The target is aspartate kinase from Pseudoalteromonas.

Target sequence: MAGINELSRLLKEISPQLDSTPYVFCTVDKPLLECLTLDPIATFVEHEGLTLVVKQSVADAHELAYSCVMNKITLQVHSSLEAVGLTAAFSNALKEVNVSANVFAGFYHDHIFVPADDASKAISAIQNLAT

Starting minibinder sequence: SIRADLTRRLTDVIARLKAIDPRNAEGYERQYDIGMRLIKKGKFKRALQIVLVARRALAEKEAAQ

Predicted structure:
């Protein structure tokens, strides 16, 4: 069964990498093309507006509203959109140490945005999944 | 006035966020400064956005207590 054996392999190779860049989540009432100069690393279209993930410095310079400063953790193992359980495993590990996680399933890797103050705790919790 | 109302709402919500979530106090202070600057410029719709995002964050923090 690819799910169980694949999950075990993914967890042993999970290898979280911290990007200490301060990112923020914003929402804007503008089309994506008008937001490209903000250099967003992620976007999501919602009924209420366009979600942007941008550097805090960019949000400040453009006077955008945000509430929490995040760091990005990238799981160096290549993601599998068909693998069962990986997202549940790292989300539960973060829950157990009381860290809020915002997951982005990229084409190659899973990425997790966590509050900047929780970054060290988050890294440790995810690393422990390999043991 | 609109200025007075927004100033009061912004000040209150940021103070409450700093109290309930002191680990993010620096970020909340930056948002306060931006909101006050927008109020001084008369950009009230944008200042209101700062207030509303902060109120949503406060509600989420209070629900997590």
């Amino acid at each position: 069964m690819a799910g169980i054996n694949e999950l075990s392999r993914l967890l042993k190779e999970i290898s979280p990498q911290l990007d200490s860049t301060p990112y923020v989540f914003c929402t804007v009432d503008k089309p994506l093309l008008e937001c490209l100069t903000l250099d967003p690393i992620a976007t999501f279209v919602e009924h209420e507006g366009l979600t942007l993930v941008v550097k805090q410095s960019v949000a400040d310079a453009h006077e955008l509203a945000y509430s929490c400063v995040m760091n990005k953790i990238t799981l160096q193992v290549h993601s599998s959109l068909e693998a069962v359980g990986l997202t549940a495993a790292f989300s539960n590990a973060l829950k157990e140490v009381n860290v809020s996680a915002n997951v982005f399933a990229g084409f190659y890797h899973d990425h997790i945005f966590v509050p900047a103050d929780d970054a060290s705790k988050a890294i440790s919790a995810i690393q422990n999944l390999a043991t | 006035s609109i200025r007075a109302d927004l100033t009061r709402r912004l000040t209150d919500v940021i103070a409450r966020l700093k109290a309930i979530d002191p680990r993010n106090a620096e970020g909340y202070e930056r948002q306060y400064d931006i909101g006050m600057r927008l109020i001084k410029k008369g950009k009230f719709k944008r200042a209101l956005q700062i207030v509303l995002v902060a109120r949503r964050a406060l509600a989420e923090k209070e629900a997590a207590q």

Every structure and binding outcome described here comes from prediction, not measurement.

## Round 1: position 53

The first mutation is proline in place of the binder's Val53, and predicted binding worsens sharply. Val53, in helix 3, rests against the target's Ala65 and Tyr66, whereas the variant cannot be placed on the target with confidence. Proline lacks a backbone amide hydrogen and probably distorts the helix. The starting design remains the baseline.

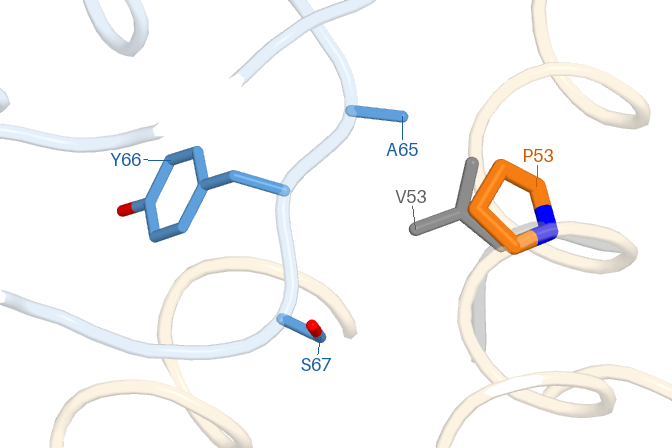
Proline (orange) in place of Val53 (gray), overlaid on the earlier pose, with target Ala65, Tyr66 and Ser67 (blue). In every panel, a dashed line is a polar contact in that particular model; the discussion ignores those that don't recur across predictions.

## Round 2: positions 23 and 37

With glutamate in place of Arg23 and lysine in place of Arg37, the binder is predicted to bind far more loosely. Arg23, in a loop, touches target Asp117 and forms a salt bridge with Asp118, while Arg37, in helix 2, pairs with target Glu63. No reliable complex emerges. Reversing a charge beside two aspartates is a plausible cause, but the mutations are not tested separately.

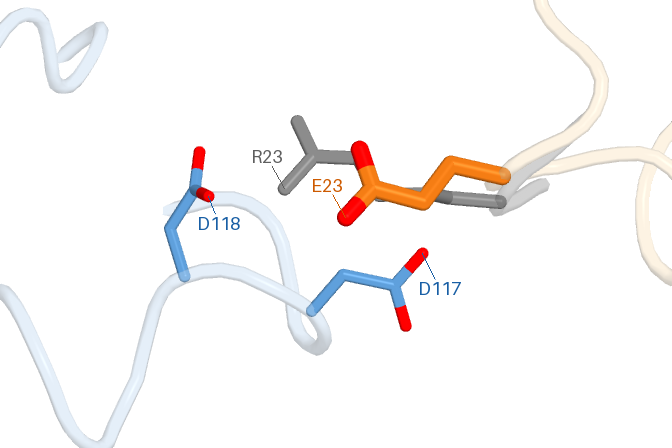
Glutamate in place of Arg23, with target Asp117 and Asp118.

## Round 3: positions 38 and 50

A variant with methionine in place of Leu38 and tyrosine in place of Ile50 falls far below the baseline in predicted binding. Leu38, in helix 2, lies against target Glu63, and Ile50, in helix 3, against target Ala65. The longer replacements may fit poorly, but the binding mode becomes too uncertain to blame either.

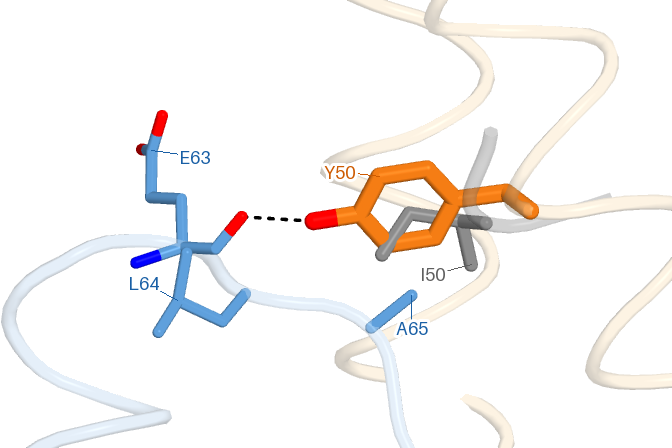
Tyrosine in place of Ile50, with target Glu63, Leu64 and Ala65.

## Round 4: position 46

Lysine in place of Arg46 helps predicted binding. The arginine, in helix 3, hydrogen-bonds to the backbone of target His62 and Glu63 and forms a salt bridge with the latter. Lysine keeps the His62 bond and simply leans against Glu63. Losing polar contacts does not explain the gain, but Lys46 enters the baseline.

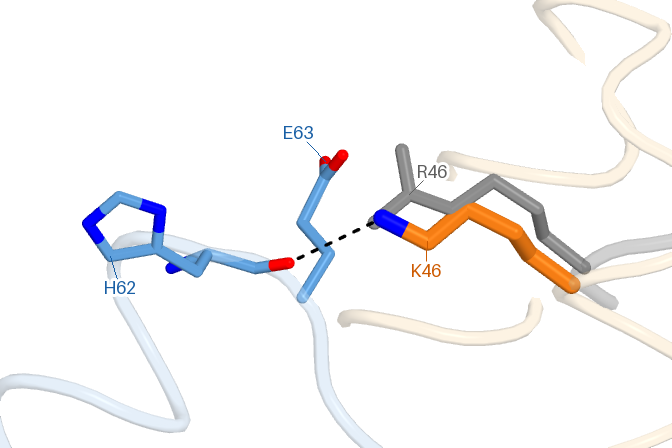
Lysine in place of Arg46, with target His62 and Glu63.

## Round 5: position 30

Introducing phenylalanine in place of Arg30 greatly loosens the binder's modelled grip. From helix 2, Arg30 touches target Gln56 and forms a salt bridge with Asp60. The variant has no dependable placement, perhaps because an uncharged ring leaves that carboxylate without a partner.

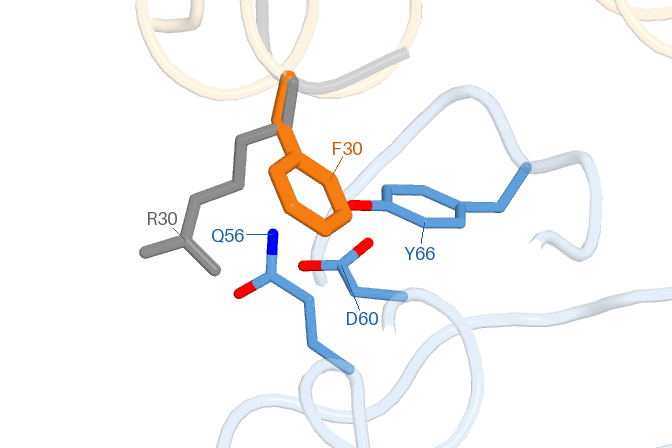
Phenylalanine in place of Arg30, overlaid on the earlier pose, with target Gln56, Asp60 and Tyr66.

## Round 6: position 53

The next mutation is histidine in place of Val53, and computed binding worsens greatly. Valine's contact with target Ala65 and Tyr66 again gives way to an uncertain complex. Together with the proline result, this suggests a need for a compact, nonpolar residue that preserves the helical backbone.

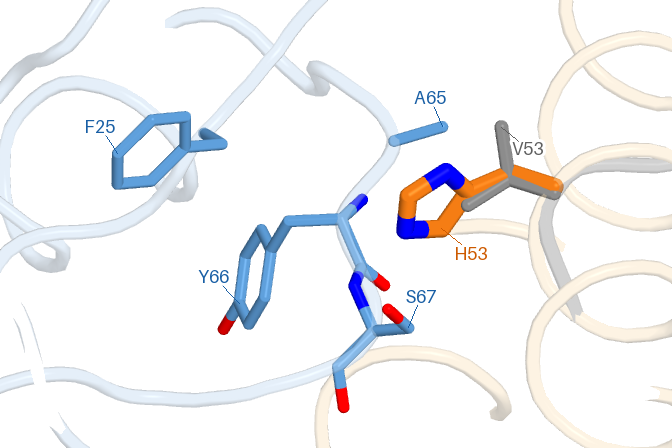
Histidine in place of Val53, overlaid on the earlier pose, with target Phe25, Ala65, Tyr66 and Ser67.

## Round 7: position 37

With tyrosine in place of Arg37, the design is expected to bind much more loosely. Tyrosine cannot reproduce the salt bridge to target Glu63, and no convincing arrangement of the chains is found. The loss of positive charge near that glutamate may be responsible.

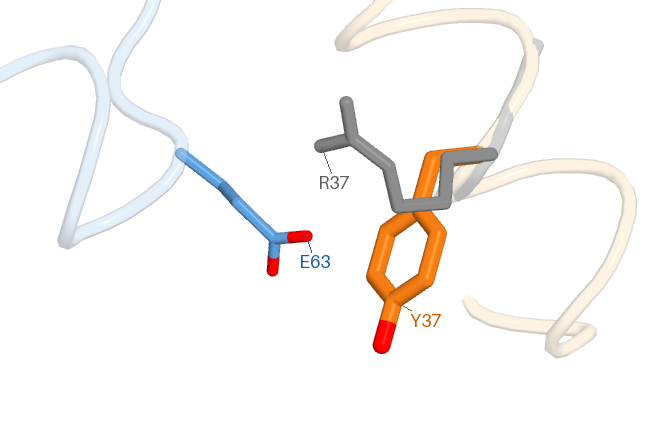
Tyrosine in place of Arg37, overlaid on the earlier pose, with target Glu63.

## Round 8: position 38

The variant carrying glutamate in place of Leu38 trails the baseline by a wide margin in predicted binding. Leucine sits directly against target Glu63, so the mutation would bring two negative charges together. Their repulsion could explain why the binder no longer docks reliably.

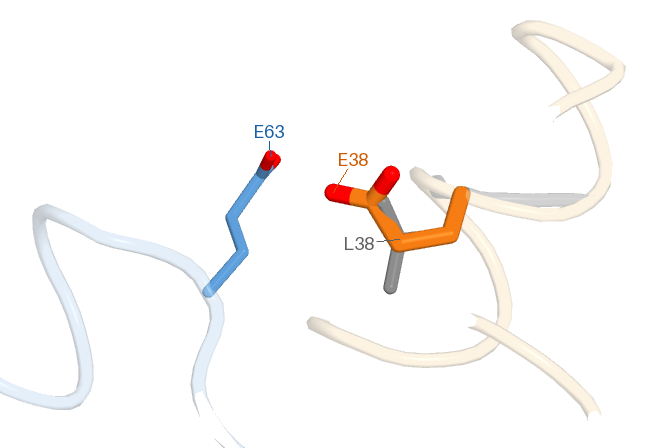
Glutamate in place of Leu38, overlaid on the earlier pose, with target Glu63.

## Round 9: position 27

Methionine in place of Gly27 greatly helps predicted binding. The glycine, in helix 2, only grazes target Gln56 and Tyr66, whereas methionine extends across Tyr66, Ser67, Cys68 and Val69 of a target loop. The binder's Arg23 also gains a salt bridge with target Asp117. The flexible, nonpolar side chain probably covers surface that glycine leaves open, and it may also steady the helix. Met27 joins Lys46 in the baseline.

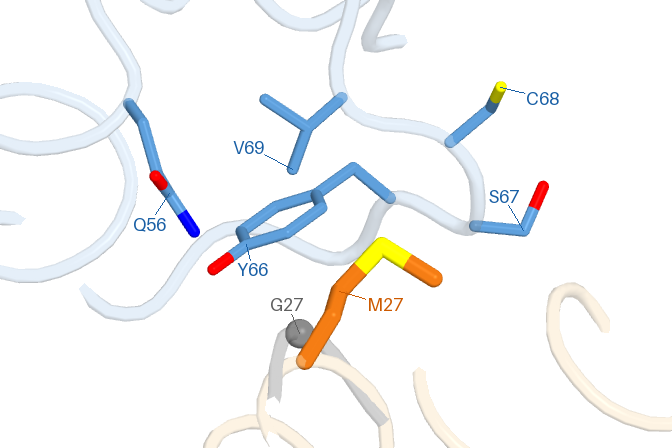
Methionine in place of Gly27, with target Gln56, Tyr66, Ser67, Cys68 and Val69.

## Round 10: position 31

Putting methionine in place of Gln31 severely weakens the predicted grip on the target. Gln31, in helix 2, hydrogen-bonds to the backbone of target Leu64 and Tyr66 while nestling against Ala65 and Tyr66. Methionine is similar in size but lacks the amide that makes those bonds, a likely reason that no trustworthy complex results.

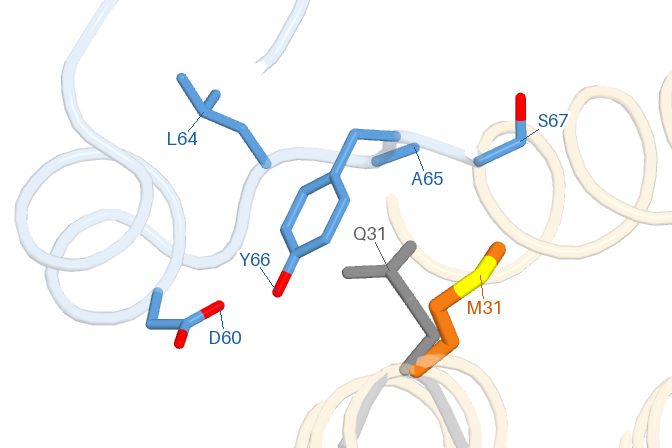
Methionine in place of Gln31, overlaid on the earlier pose, with target Asp60 and Leu64 to Ser67.

## Round 11: positions 31 and 38

This round combines phenylalanine in place of Gln31 with isoleucine in place of Leu38, and modelled binding worsens sharply. The binder's placement is unresolved. Phenylalanine cannot make glutamine's bonds to the target backbone either, although isoleucine's different branching beside target Glu63 may contribute.

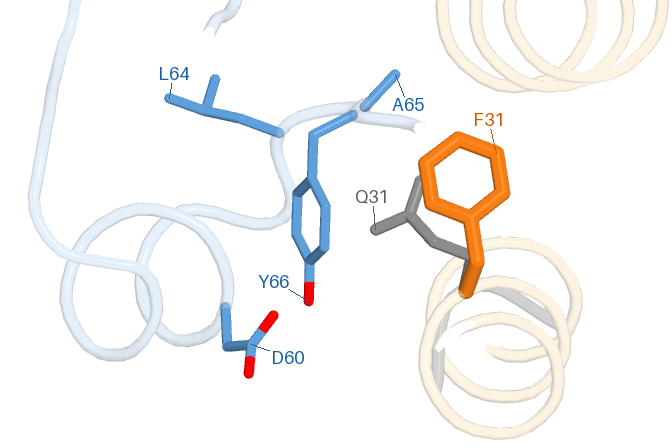
Phenylalanine in place of Gln31, overlaid on the earlier pose, with target Asp60, Leu64, Ala65 and Tyr66.

## Round 12: position 41

With arginine in place of Lys41, the design is predicted to bind about as well as the baseline. Both residues reach from helix 2 to form a salt bridge with target Glu63, suggesting that either positive group serves. Elsewhere, binder Val53 gains contact with target Ser67, while binder Arg23 and Lys46 lose their respective interactions with target Asp118 and Glu63. The baseline keeps Lys41.

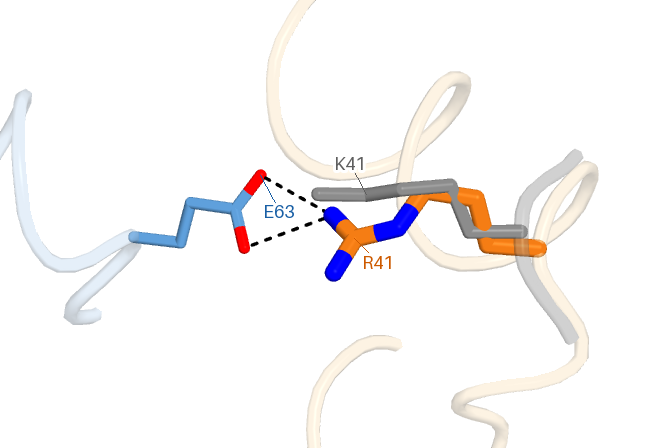
Arginine in place of Lys41, with target Glu63.

## Round 13: positions 23 and 27

A design with lysine in place of Arg23 and histidine in place of Met27 greatly underperforms the baseline in computed binding. Arginine forms salt bridges with target Asp117 and Asp118, but lysine merely brushes Asp117. Histidine hydrogen-bonds to target Gln56 and still meets Val69, yet gives up methionine's contacts with Tyr66, Ser67 and Cys68. Either loss could matter.

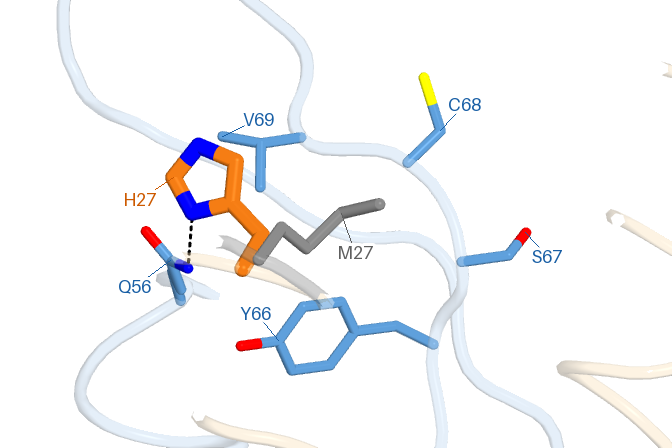
Histidine in place of Met27, with target Gln56 and Tyr66 to Val69.

## Round 14: position 27

Histidine in place of Met27, on its own, hurts predicted binding. It again trades most of the loop contact for a hydrogen bond to target Gln56, apparently a poor exchange. Binder Asn24 gains a hydrogen bond to target Asp117, while binder Asp21 comes close to that same negative charge. The decline is smaller than in the previous round, implying that lysine at position 23 carries its own cost, at least alongside His27.

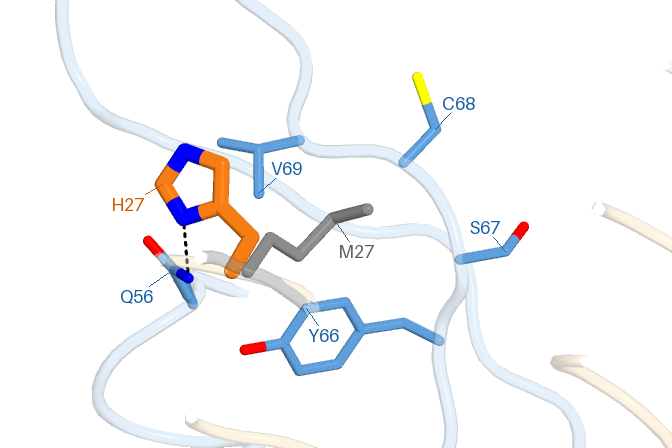
Histidine in place of Met27, with target Gln56, Tyr66, Ser67, Cys68 and Val69.

## Round 15: positions 50 and 55

Introducing phenylalanine in place of Ile50 and glutamate in place of Arg55, both in helix 3, improves the modelled grip. Isoleucine meets only target Ala65, whereas the ring spans Glu63, Leu64 and Ala65. Binder Lys46 gains a salt bridge with target Glu63, and binder Val53 reaches target Ser67, although binder Gln31 loses its bond to the target's Leu64 backbone.

Position 55 makes no lasting target contact with either residue, so broader packing is an attractive explanation, but an indirect effect of Glu55 cannot be excluded. The contrast with tyrosine in round 3 could reflect its hydroxyl or the accompanying Met38. Both Phe50 and Glu55 pass into the baseline.

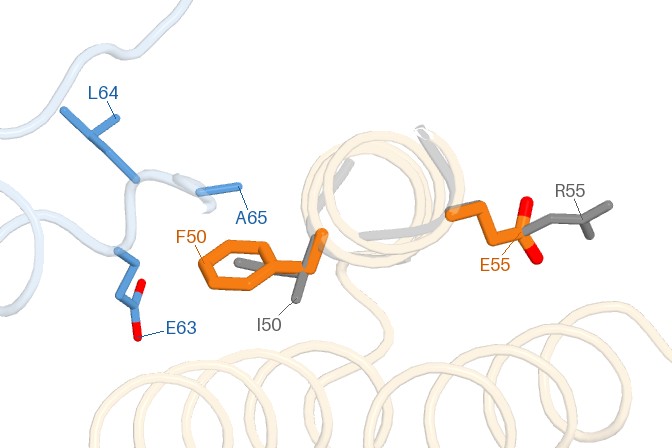
Phenylalanine in place of Ile50 and glutamate in place of Arg55, with target Glu63, Leu64 and Ala65.

## Round 16: position 34

Here the mutation is valine in place of Ile34, and predicted binding worsens. Isoleucine, in helix 2, spans target Asp60 and Glu63, while valine, one carbon smaller, reaches only Glu63. Binder Arg23 also loses its packing and salt bridge with target Asp117. The extra reach of isoleucine may help seat the helix, and Ile34 stays.

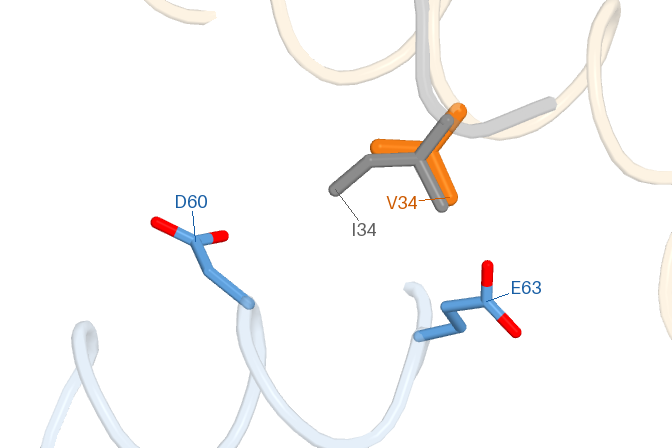
Valine in place of Ile34, with target Asp60 and Glu63.

## Round 17: positions 38 and 57

The variant with phenylalanine in place of Leu38 and glutamate in place of Ala57 underperforms the baseline in predicted binding. Phenylalanine preserves contact with target Glu63. In helix 3, glutamate lies against target Ser67 and hydrogen-bonds to it, where alanine hardly reaches, and binder Gln31 regains its bond to target Leu64.

However, binder Lys41 and Lys46 lose their salt bridges with target Glu63, and binder Ile34 parts from target Asp60. These losses seem to outweigh the gains. The ring may crowd the lysines, but neither mutation is isolated, and neither is kept.

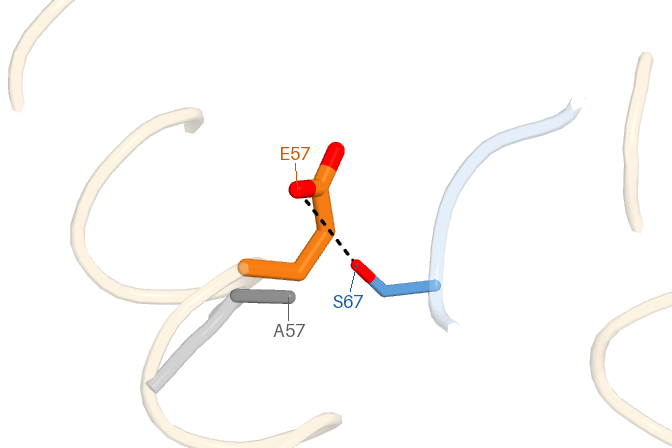
Glutamate in place of Ala57, with target Ser67.

## The resulting design

The best design is that of round 15, which carries Met27, Lys46, Phe50 and Glu55. It is predicted to bind far better than the starting design, through a confidently modelled interface.

Final sequence: SIRADLTRRLTDVIARLKAIDPRNAEMYERQYDIGMRLIKKGKFKKALQFVLVAERALAEKEAAQ

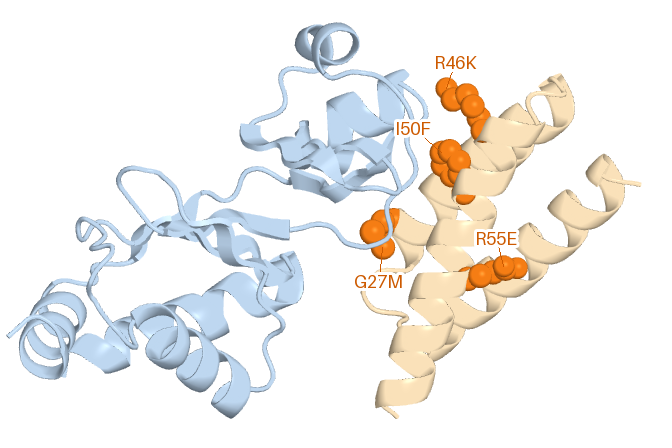
The final complex, with the target pale blue, the binder pale orange and side chains that differ from the start as orange spheres.

The predictions favor a binder that covers the target loop from Glu63 to Val69 with well-fitted nonpolar side chains: methionine at binder position 27, compact valine at 53 and, as tested together with Glu55, phenylalanine at 50. Among them, Gln31 supplies an amide that bonds to the target backbone. The binder's Ile34 and Leu38 complete the packing around target Asp60 and Glu63.

They also favor positive charges facing the target's acidic residues: binder Arg23 toward target Asp117, Arg30 toward Asp60, and Lys46 and either lysine or arginine at 41 toward Glu63. Binder Arg37 appears worth retaining, although its salt bridge is absent from the final model. The changes to avoid are removing these charges, placing acidic residues opposite the target's own, putting proline or histidine at 53, replacing Gln31 with a nonpolar residue, shortening Ile34, and exchanging the broad contact of Met27 for histidine's hydrogen bond.